# Side-chain replacements in a nanobody against a bacterial CoA-binding domain-containing protein

The surface covered by the nanobody comprised the end of a helix, a strand bearing a tyrosine, and neighbouring loops carrying charged side chains. It belonged to the target, a bacterial CoA-binding domain-containing protein.

Target sequence: MHPEHFLFTGTEGGHMSQSPGQLNSGGDAACELPRGNPPEEQIRRLLGEIRSVAIVGISDKPERDSYRVAAYLQRQGYYILPVNPNVSEVLGEKAYRQLTELPEKPDAVVVFRRPDAVPEIVEQARQVGAKILWLQLGIVNNAAADKARAAGMIVVQNRCIMQDHLRLQTALPDP

Starting nanobody: QVQLQESGGGLVQPGGSLRLSCAASGTISSIPRIGWYRQAPGKERELVASINRRDFANYAESVEGRFTISRDNVKNTLYLQMNSLKPEDTAMYYCRDIRMASWGQGTQVTVSS

The predicted pose of the binder on its target:
């Protein structure tokens, strides 16, 4: 059990480590801005409705953003399904090699992988029937997102699910 | 599928202890993660603690160090040991598979101020 509430409150040097990965070619990924993100009120509703979250590209190292985000979500009551072929266990949960090996359908798929890996993840997410695809900070692939939306998924790109949850789900009512 | 029934609530003085029970109608070890929630009057339900099949537990900040969640697979029962109770712990307490949407009747805990 991690000893501190949000070790990350007061953490210096980068609120969220970005993992844009290798943005080689492909129409100058550095210029690719996300299209089609839902309005904030829809994101707030989604965060309140989902219960299970597959986390693709999760690390088992506590200092990595993918671990920190997963730990936050687990503490908030989400059921975490780790997906990474190079990891056997994260946060007390068995890790799986790929989405199609998960023992149950995730409500959401959160992605910590470089943009060129996203098309394969979209196909796997479609096969398992996930409803939401969430690409973390620095991860944008509009062509893959279009395909995911055509398959009926809601797609969020280039946002941190932990930061959105902190802002949208834990806010106290205004006085 | 597996039905869960809360019990063990009651009236207790501040600083006191109480142990809640959650009896399962089926095999509790088949539930990947099960949790205790609470709802105080006029407030939203909140997750208090959860535990997975390998006894990895998580706690809300407000109860960490005071509450302990445990699972007894032989008795098919989930427990919440609540120590150092405070008036703000007064709530209806529910147990639930964290993946499910439905709620049981709950068990009332009242900490007199």
């Amino acid at each position: 059990m991690h000893p501190e509430h949000f070790l990350f409150t007061g953490t210096e040097g980068g609120h969220m480590s970005q993992s844009p990965g290798q943005l080689n070619s492909g129409g100058d990924a550095a210029c690719e801005l996300p299209r089609g993100n839902p309005p904030e009120e829809q994101i707030r509703r989604l965060l309140g409705e989902i219960r299970s979250v597959a986390i693709v590209g999760i690390s088992d190292k506590p200092e990595r953003d993918s671990y920190r985000v997963a730990a936050y979500l687990q503490r908030q009551g989400y059921y975490i399904l780790p997906v990474n072929p190079n990891v056997s266990e994260v946060l007390g949960e068995k890790a799986y090699r790929q989405l199609t090996e998960l023992p149950e359908k995730p409500d959401a798929v959160v992605v910590f992988r470089r943009p060129d890996a996203v098309p394969e993840i979209v196909e796997q997410a479609r096969q398992v029937g996930a409803k939401i695809l969430w690409l973390q900070l620095g991860i944008v692939n509009n062509a893959a997102a279009d395909k995911a939306r055509a398959a009926g998924m809601i797609v969020v790109q280039n946002r941190c699910i932990m930061q959105d949850h902190l802002r949208l789900q834990t806010a106290l009512p205004d006085p | 599928q597996v039905q869960l029934q809360e019990s063990g609530g009651g009236l207790v003085q501040p600083g006191g202890s109480l142990r809640l029970s959650c009896a399962a109608s089926g095999t509790i070890s088949s539930i990947p993660r099960i949790g205790w929630y609470r709802q105080a009057p006029g407030k939203e339900r909140e997750l208090v603690a959860s535990i997975n099949r390998r006894d990895f537990a998580n706690y809300a900040e407000s109860v960490e160090g005071r509450f302990t969640i445990s699972r007894d697979n032989v008795k098919n029962t989930l427990y919440l040991q609540m120590n150092s109770l405070k008036p703000e712990d007064t709530a209806m307490y529910y147990c639930r598979d964290i993946r499910m949407a439905s709620w049981g009747q709950g068990t009332q805990v009242t900490v007199s101020s």

Residues are numbered sequentially along each chain, not by an antibody scheme. All structures and changes in binding were computed, and none was checked by experiment.

In the starting model, binder P32 and R33 of CDR1 and I98 and R99 of CDR3 gathered around target Y79, the strand tyrosine. CDR2 ran from the target loop containing E89, L91 and G92 to the helical residues Q74 and R75, while CDR3 also reached target R51 and E104. Each step was made on, and compared with, the best design so far, called the template.

Step 1. The CDR3 replacement R99S was predicted to impair binding severely. The arginine had rested against target Y79 and formed a salt bridge with target E104, whereas the serine variant could not be placed on the target with confidence. Serine is short and uncharged, so it probably supplied neither interaction. The starting design remained the template.

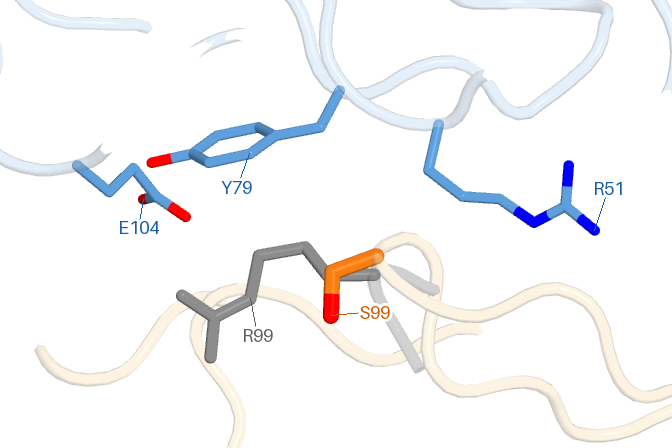
Binder replacement R99S beside target R51, Y79 and E104, with the old side chain in gray, the new one in orange and target residues in blue. Only one of the repeated predictions is pictured each time, with dashes for its possible hydrogen bonds; a bond that most other predictions lack is treated as absent in the text.

Step 2. Computed binding went down sharply with I98P, also in CDR3, and the replacement was discarded. Isoleucine had lain against target Y79, and with proline no reliable model of the complex emerged. Proline restricts the backbone and lacks an amide hydrogen, so it may have distorted the loop as well as altering the nonpolar contact.

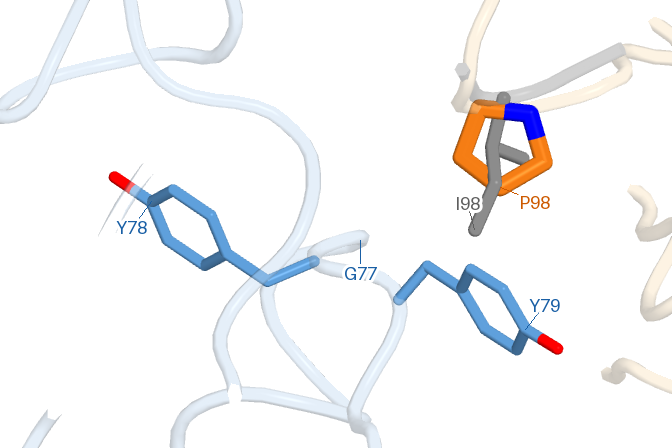
Binder replacement I98P with target G77, Y78 and Y79.

Step 3. In CDR2, N52L was predicted to weaken binding greatly and was not kept. The asparagine had made a hydrogen bond to the backbone of target G92; the leucine variant had no well-defined binding position. Leucine is similar in size but cannot hydrogen-bond through its side chain, which suggested that this stretch of target backbone needed a polar partner.

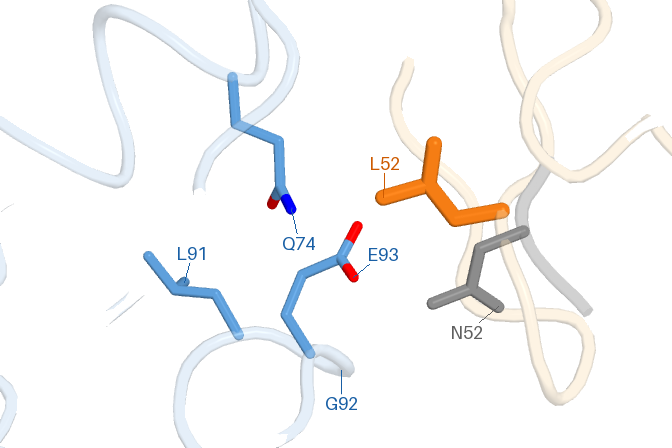
Binder replacement N52L with target Q74, L91, G92 and E93.

Step 4. The modelled interface improved with I98V, which entered the template. Both isoleucine and valine packed against target Y79, so the contacts did not explain the gain. Unlike proline, valine preserves a branched, nonpolar side chain and an ordinary backbone, which may be why the site accepted it.

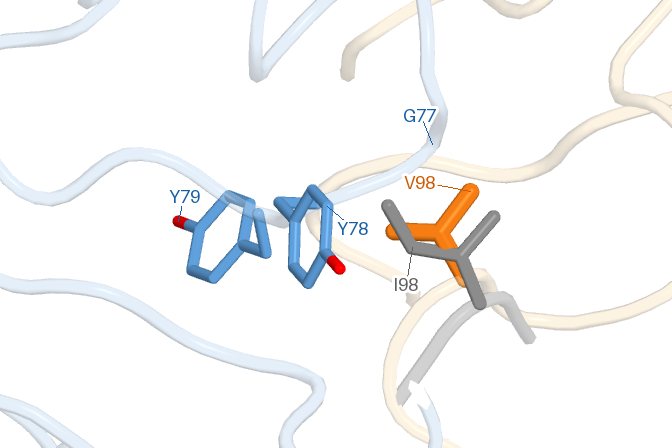
Binder replacement I98V with target G77, Y78 and Y79.

Step 5. A101P, in CDR3, left computed binding about the same. Alanine had only grazed the target loop residue R51, and proline lay more fully against it. The added contact brought no evident benefit, although proline was tolerated here as it had not been at binder position 98. The template kept A101.

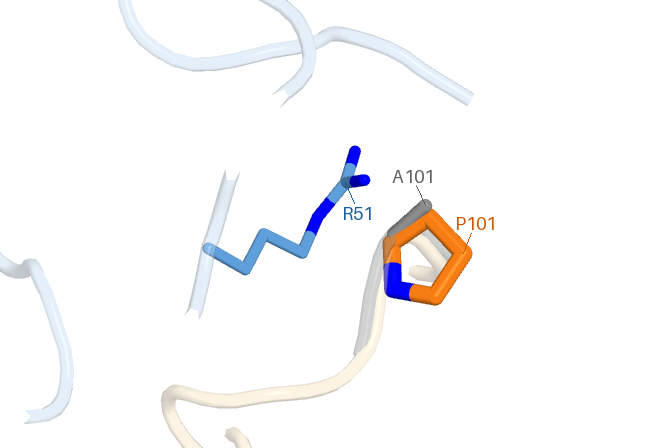
Binder replacement A101P with target R51.

Step 6. R33N in CDR1, combined with M100E and A101H in CDR3, was predicted to make little difference to binding. Binder R33 had leaned on target Y79 and, in this template, formed a salt bridge with target E93; asparagine scarcely reached either. At binder positions 100 and 101, marginal contacts with target R51 gave way to hydrogen bonds, that of E100 coming from its backbone. H101 also packed against target E49 and R51 and hydrogen-bonded to the E49 backbone. Gains in CDR3 may have offset a loss in CDR1, but this step could not separate them. None of the three was retained.

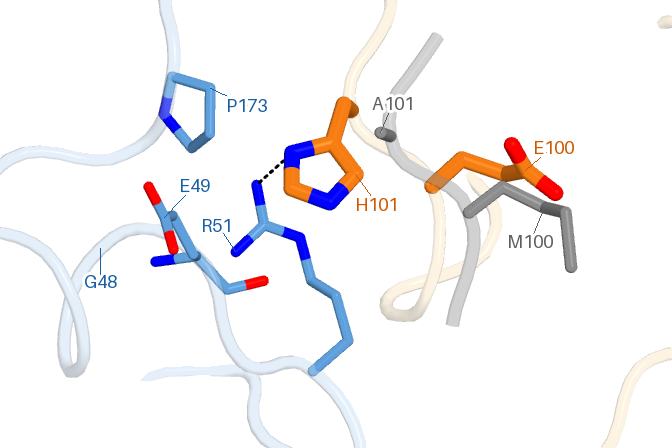
Binder replacements A101H and M100E with target G48, E49, R51 and P173.

Step 7. With M100W, the modelled interface neither improved nor deteriorated appreciably, and methionine stayed. It had only brushed target R51, to which the tryptophan formed a hydrogen bond through its backbone. Such a bond needs no particular side chain, and the large ring appeared to add little.

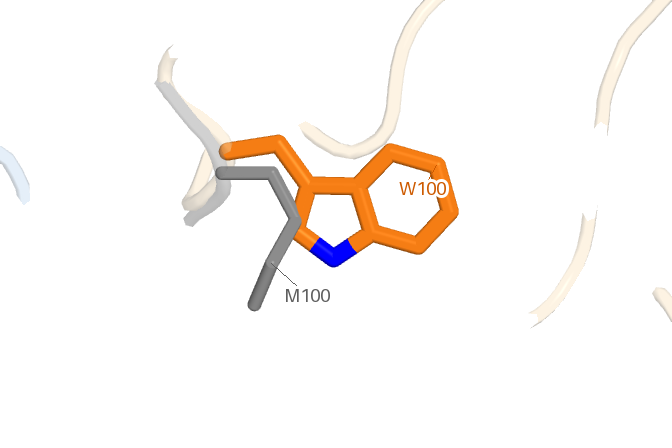
Binder replacement M100W, with no target residue near enough to be drawn.

Step 8. The CDR2 replacement F56S was predicted to weaken binding. Phenylalanine had covered target L91 and G92, which serine hardly touched. A leucine side chain beside the open backbone of a glycine offers a good resting place for a flat ring, and losing that cover was the likely cost. The template was unchanged.

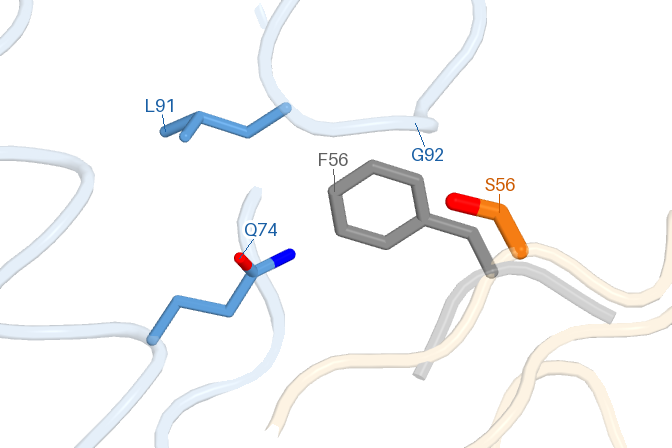
Binder replacement F56S with target Q74, L91 and G92.

Step 9. The modelled interface deteriorated greatly with R99Y, which was rejected. In place of arginine's contact with target Y79 and salt bridge to target E104, there was no dependable arrangement of the two proteins. As both a small and a large neutral residue had fared badly, the position seemed to call for arginine's positive charge, its flexible reach, or both.

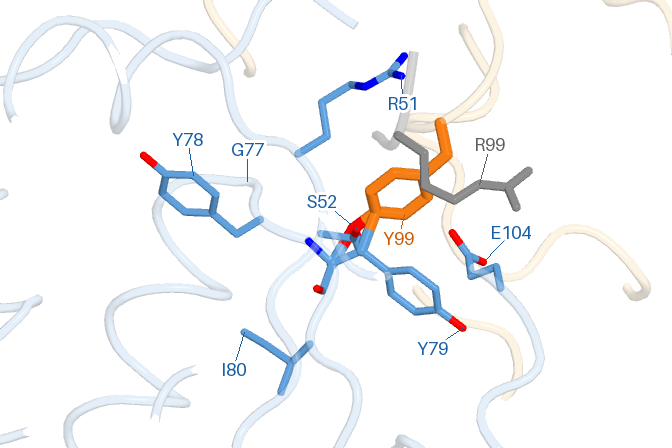
Binder replacement R99Y with nearby target residues, including R51, Y79 and E104.

Step 10. N58V, in CDR2, was predicted to strengthen binding greatly. Asparagine had hydrogen-bonded to target Q74, whereas valine packed against both Q74 and R75 of the target helix. These residues have polar tips but hydrocarbon stems, and a compact nonpolar group against them may have been worth more than a hydrogen bond competing with water. The template now carried V58 and V98.

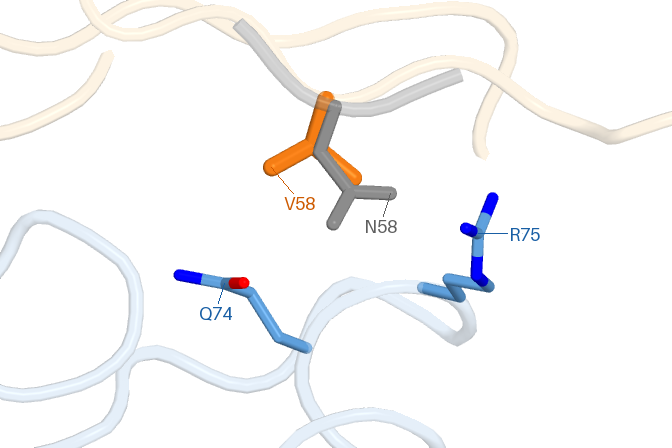
Binder replacement N58V with target Q74 and R75.

Step 11. When R33I in CDR1 was combined with F56V and Y59F in CDR2, computed binding went down steeply. In the template, binder R33 had engaged target Y79 and E93, F56 had covered target L91 and G92, and Y59 had lightly touched target R75. The variant's position was too uncertain for new contacts to be assigned. Removing a salt bridge and a ring together was a plausible cause, but no single replacement could be blamed, and all were discarded.

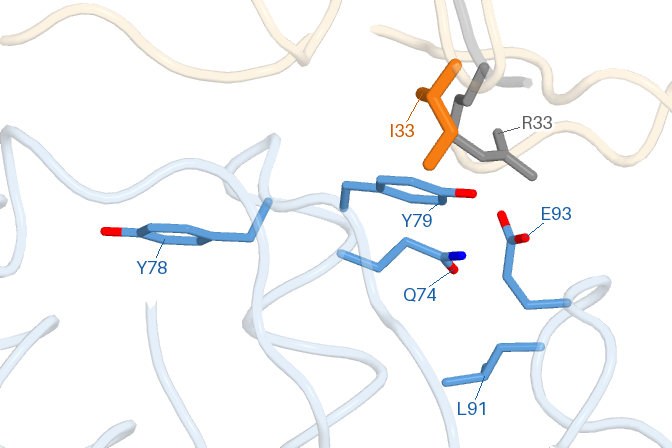
Binder replacement R33I with target Q74, Y78, Y79, L91 and E93.

Step 12. Together, F56H, the reversion V98I and A101P were predicted to improve binding. Histidine kept the ring contact with target L91 and G92, isoleucine met target Y79 as valine had, and proline made fuller contact with target R51 than alanine had. Elsewhere, binder R54 lost a hydrogen bond to the backbone of target G92. The contacts did not clearly account for the gain: on earlier templates A101P had been neutral and valine preferred at position 98, and F56H had not been tried alone. All three were carried forward, giving a template with H56, V58, I98 and P101.

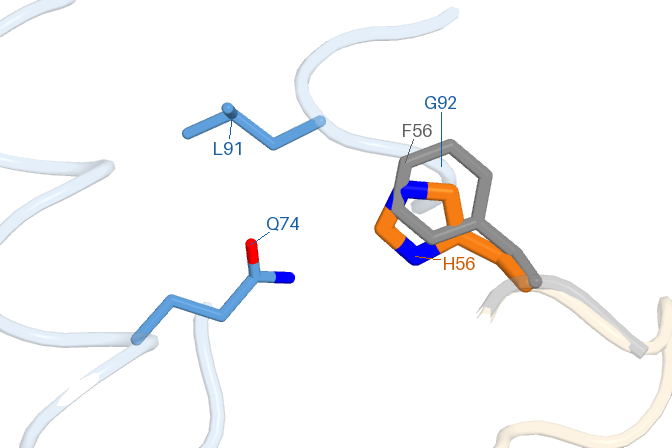
Binder replacement F56H with target Q74, L91 and G92.

Step 13. On its own, R33N was predicted to impair binding and was not adopted. Asparagine still lay against target Y79 but lacked arginine's salt bridge to target E93. Binder R99 also lost its contacts with target Y79 and E104. New hydrogen bonds, from binder Y37 to the target G77 backbone and from binder N52 to target E93, apparently did not compensate, nor did packing of binder R96 against target R51. R33 may therefore have helped to seat the neighbouring loops. The result was consistent with offsetting effects in step 6, although the templates differed.

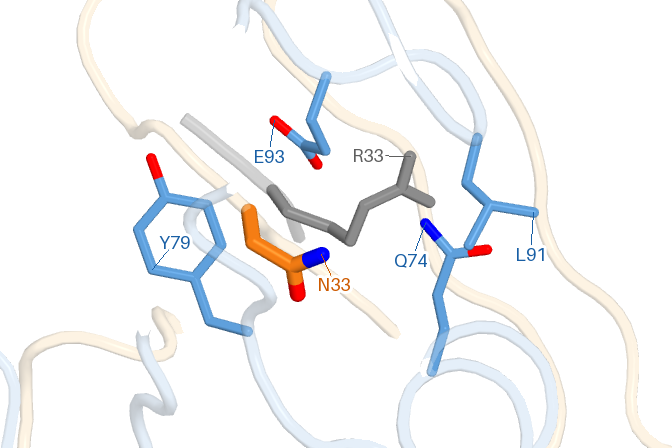
Binder replacement R33N with target Q74, Y79, L91 and E93.

Step 14. The modelled interface deteriorated with V58L, so valine was retained. Valine had contacted both target Q74 and R75, but leucine held only Q74, and binder framework residue L47 lost its packing against target Q76 and G77. Nonpolar character alone seemed insufficient, as the longer side chain may have shifted the binder away from the end of the helix.

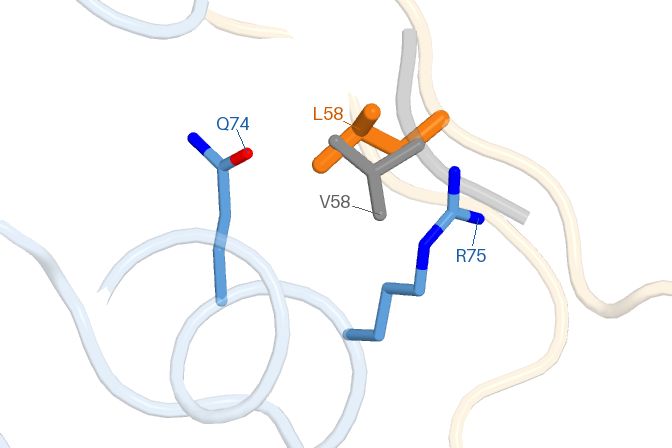
Binder replacement V58L with target Q74 and R75.

Step 15. Computed binding went down by a large margin with I98N. Asparagine sat against target Y79 as isoleucine had, but the adjacent binder R99 no longer did. A polar amide was probably a poor substitute for hydrocarbon beside this ring, and it may also have unsettled its neighbour. The template kept I98.

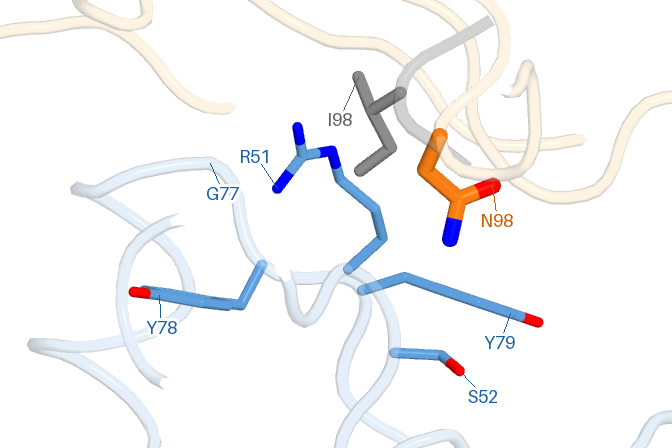
Binder replacement I98N with target R51, S52, G77, Y78 and Y79.

Step 16. M100K was predicted to leave binding essentially unchanged and was not carried forward. Lysine, like methionine, made only glancing contact with target R51. Together with the tryptophan result, this suggested that the side chain at this CDR3 position contributed little to the interface.

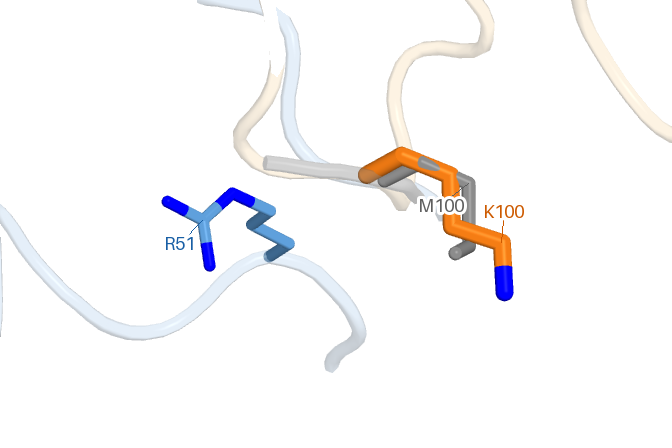
Binder replacement M100K with target R51.

Step 17. Computed binding held roughly steady with R54K in CDR2. Lysine reproduced arginine's salt bridge with target E89, so either long, positive side chain appeared to serve this acidic loop residue. The template kept R54.

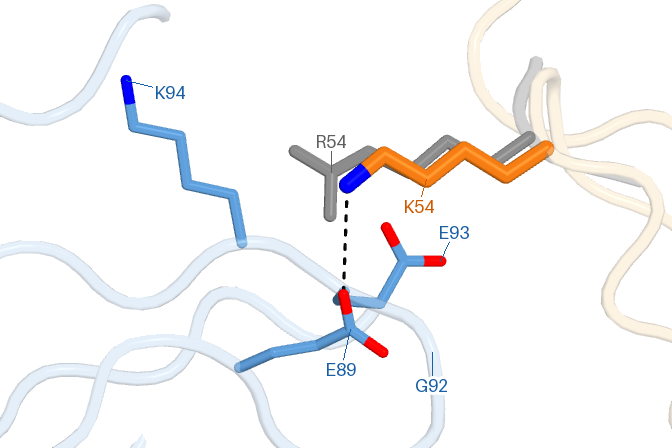
Binder replacement R54K with target E89, G92, E93 and K94.

The best design was the template from step 12, which differed from the start by F56H, N58V and A101P. It was predicted to bind far better than the starting nanobody, and its interface was modelled with confidence.

Final nanobody: QVQLQESGGGLVQPGGSLRLSCAASGTISSIPRIGWYRQAPGKERELVASINRRDHAVYAESVEGRFTISRDNVKNTLYLQMNSLKPEDTAMYYCRDIRMPSWGQGTQVTVSS

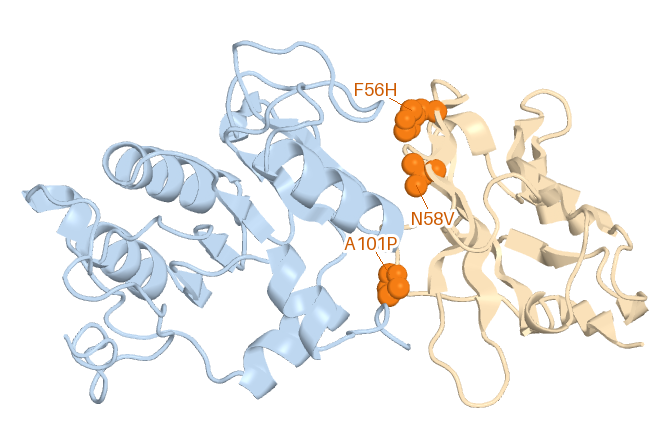
The final complex, with the target in pale blue, the binder in pale orange and side chains that differ from the start as orange spheres.

The framework also took part in this complex. Binder Y37, E44, R45 and W103 met the target's C-terminal loop, with a salt bridge between R45 and target D174. Binder L47 lay against target Q76 and G77, and binder E64 paired with target R75.

Overall, the predictions favored a binder that surrounded target Y79 and matched the acidic residues nearby. This meant isoleucine or valine at binder position 98, arginines at 33 and 99 for target E93 and E104, and arginine or lysine at 54 for target E89. In CDR2 they also favored asparagine at 52 for the target G92 backbone, a ring at 56 over target L91 and G92, and a compact valine at 58 against the target helix, the replacement with the clearest predicted gain. Binder positions 100 and 101 tolerated varied side chains. The choices to avoid, by these predictions, were neutral residues at 33 or 99, proline or a polar amide at 98, leucine at 52 or 58, and a small side chain such as serine at 56.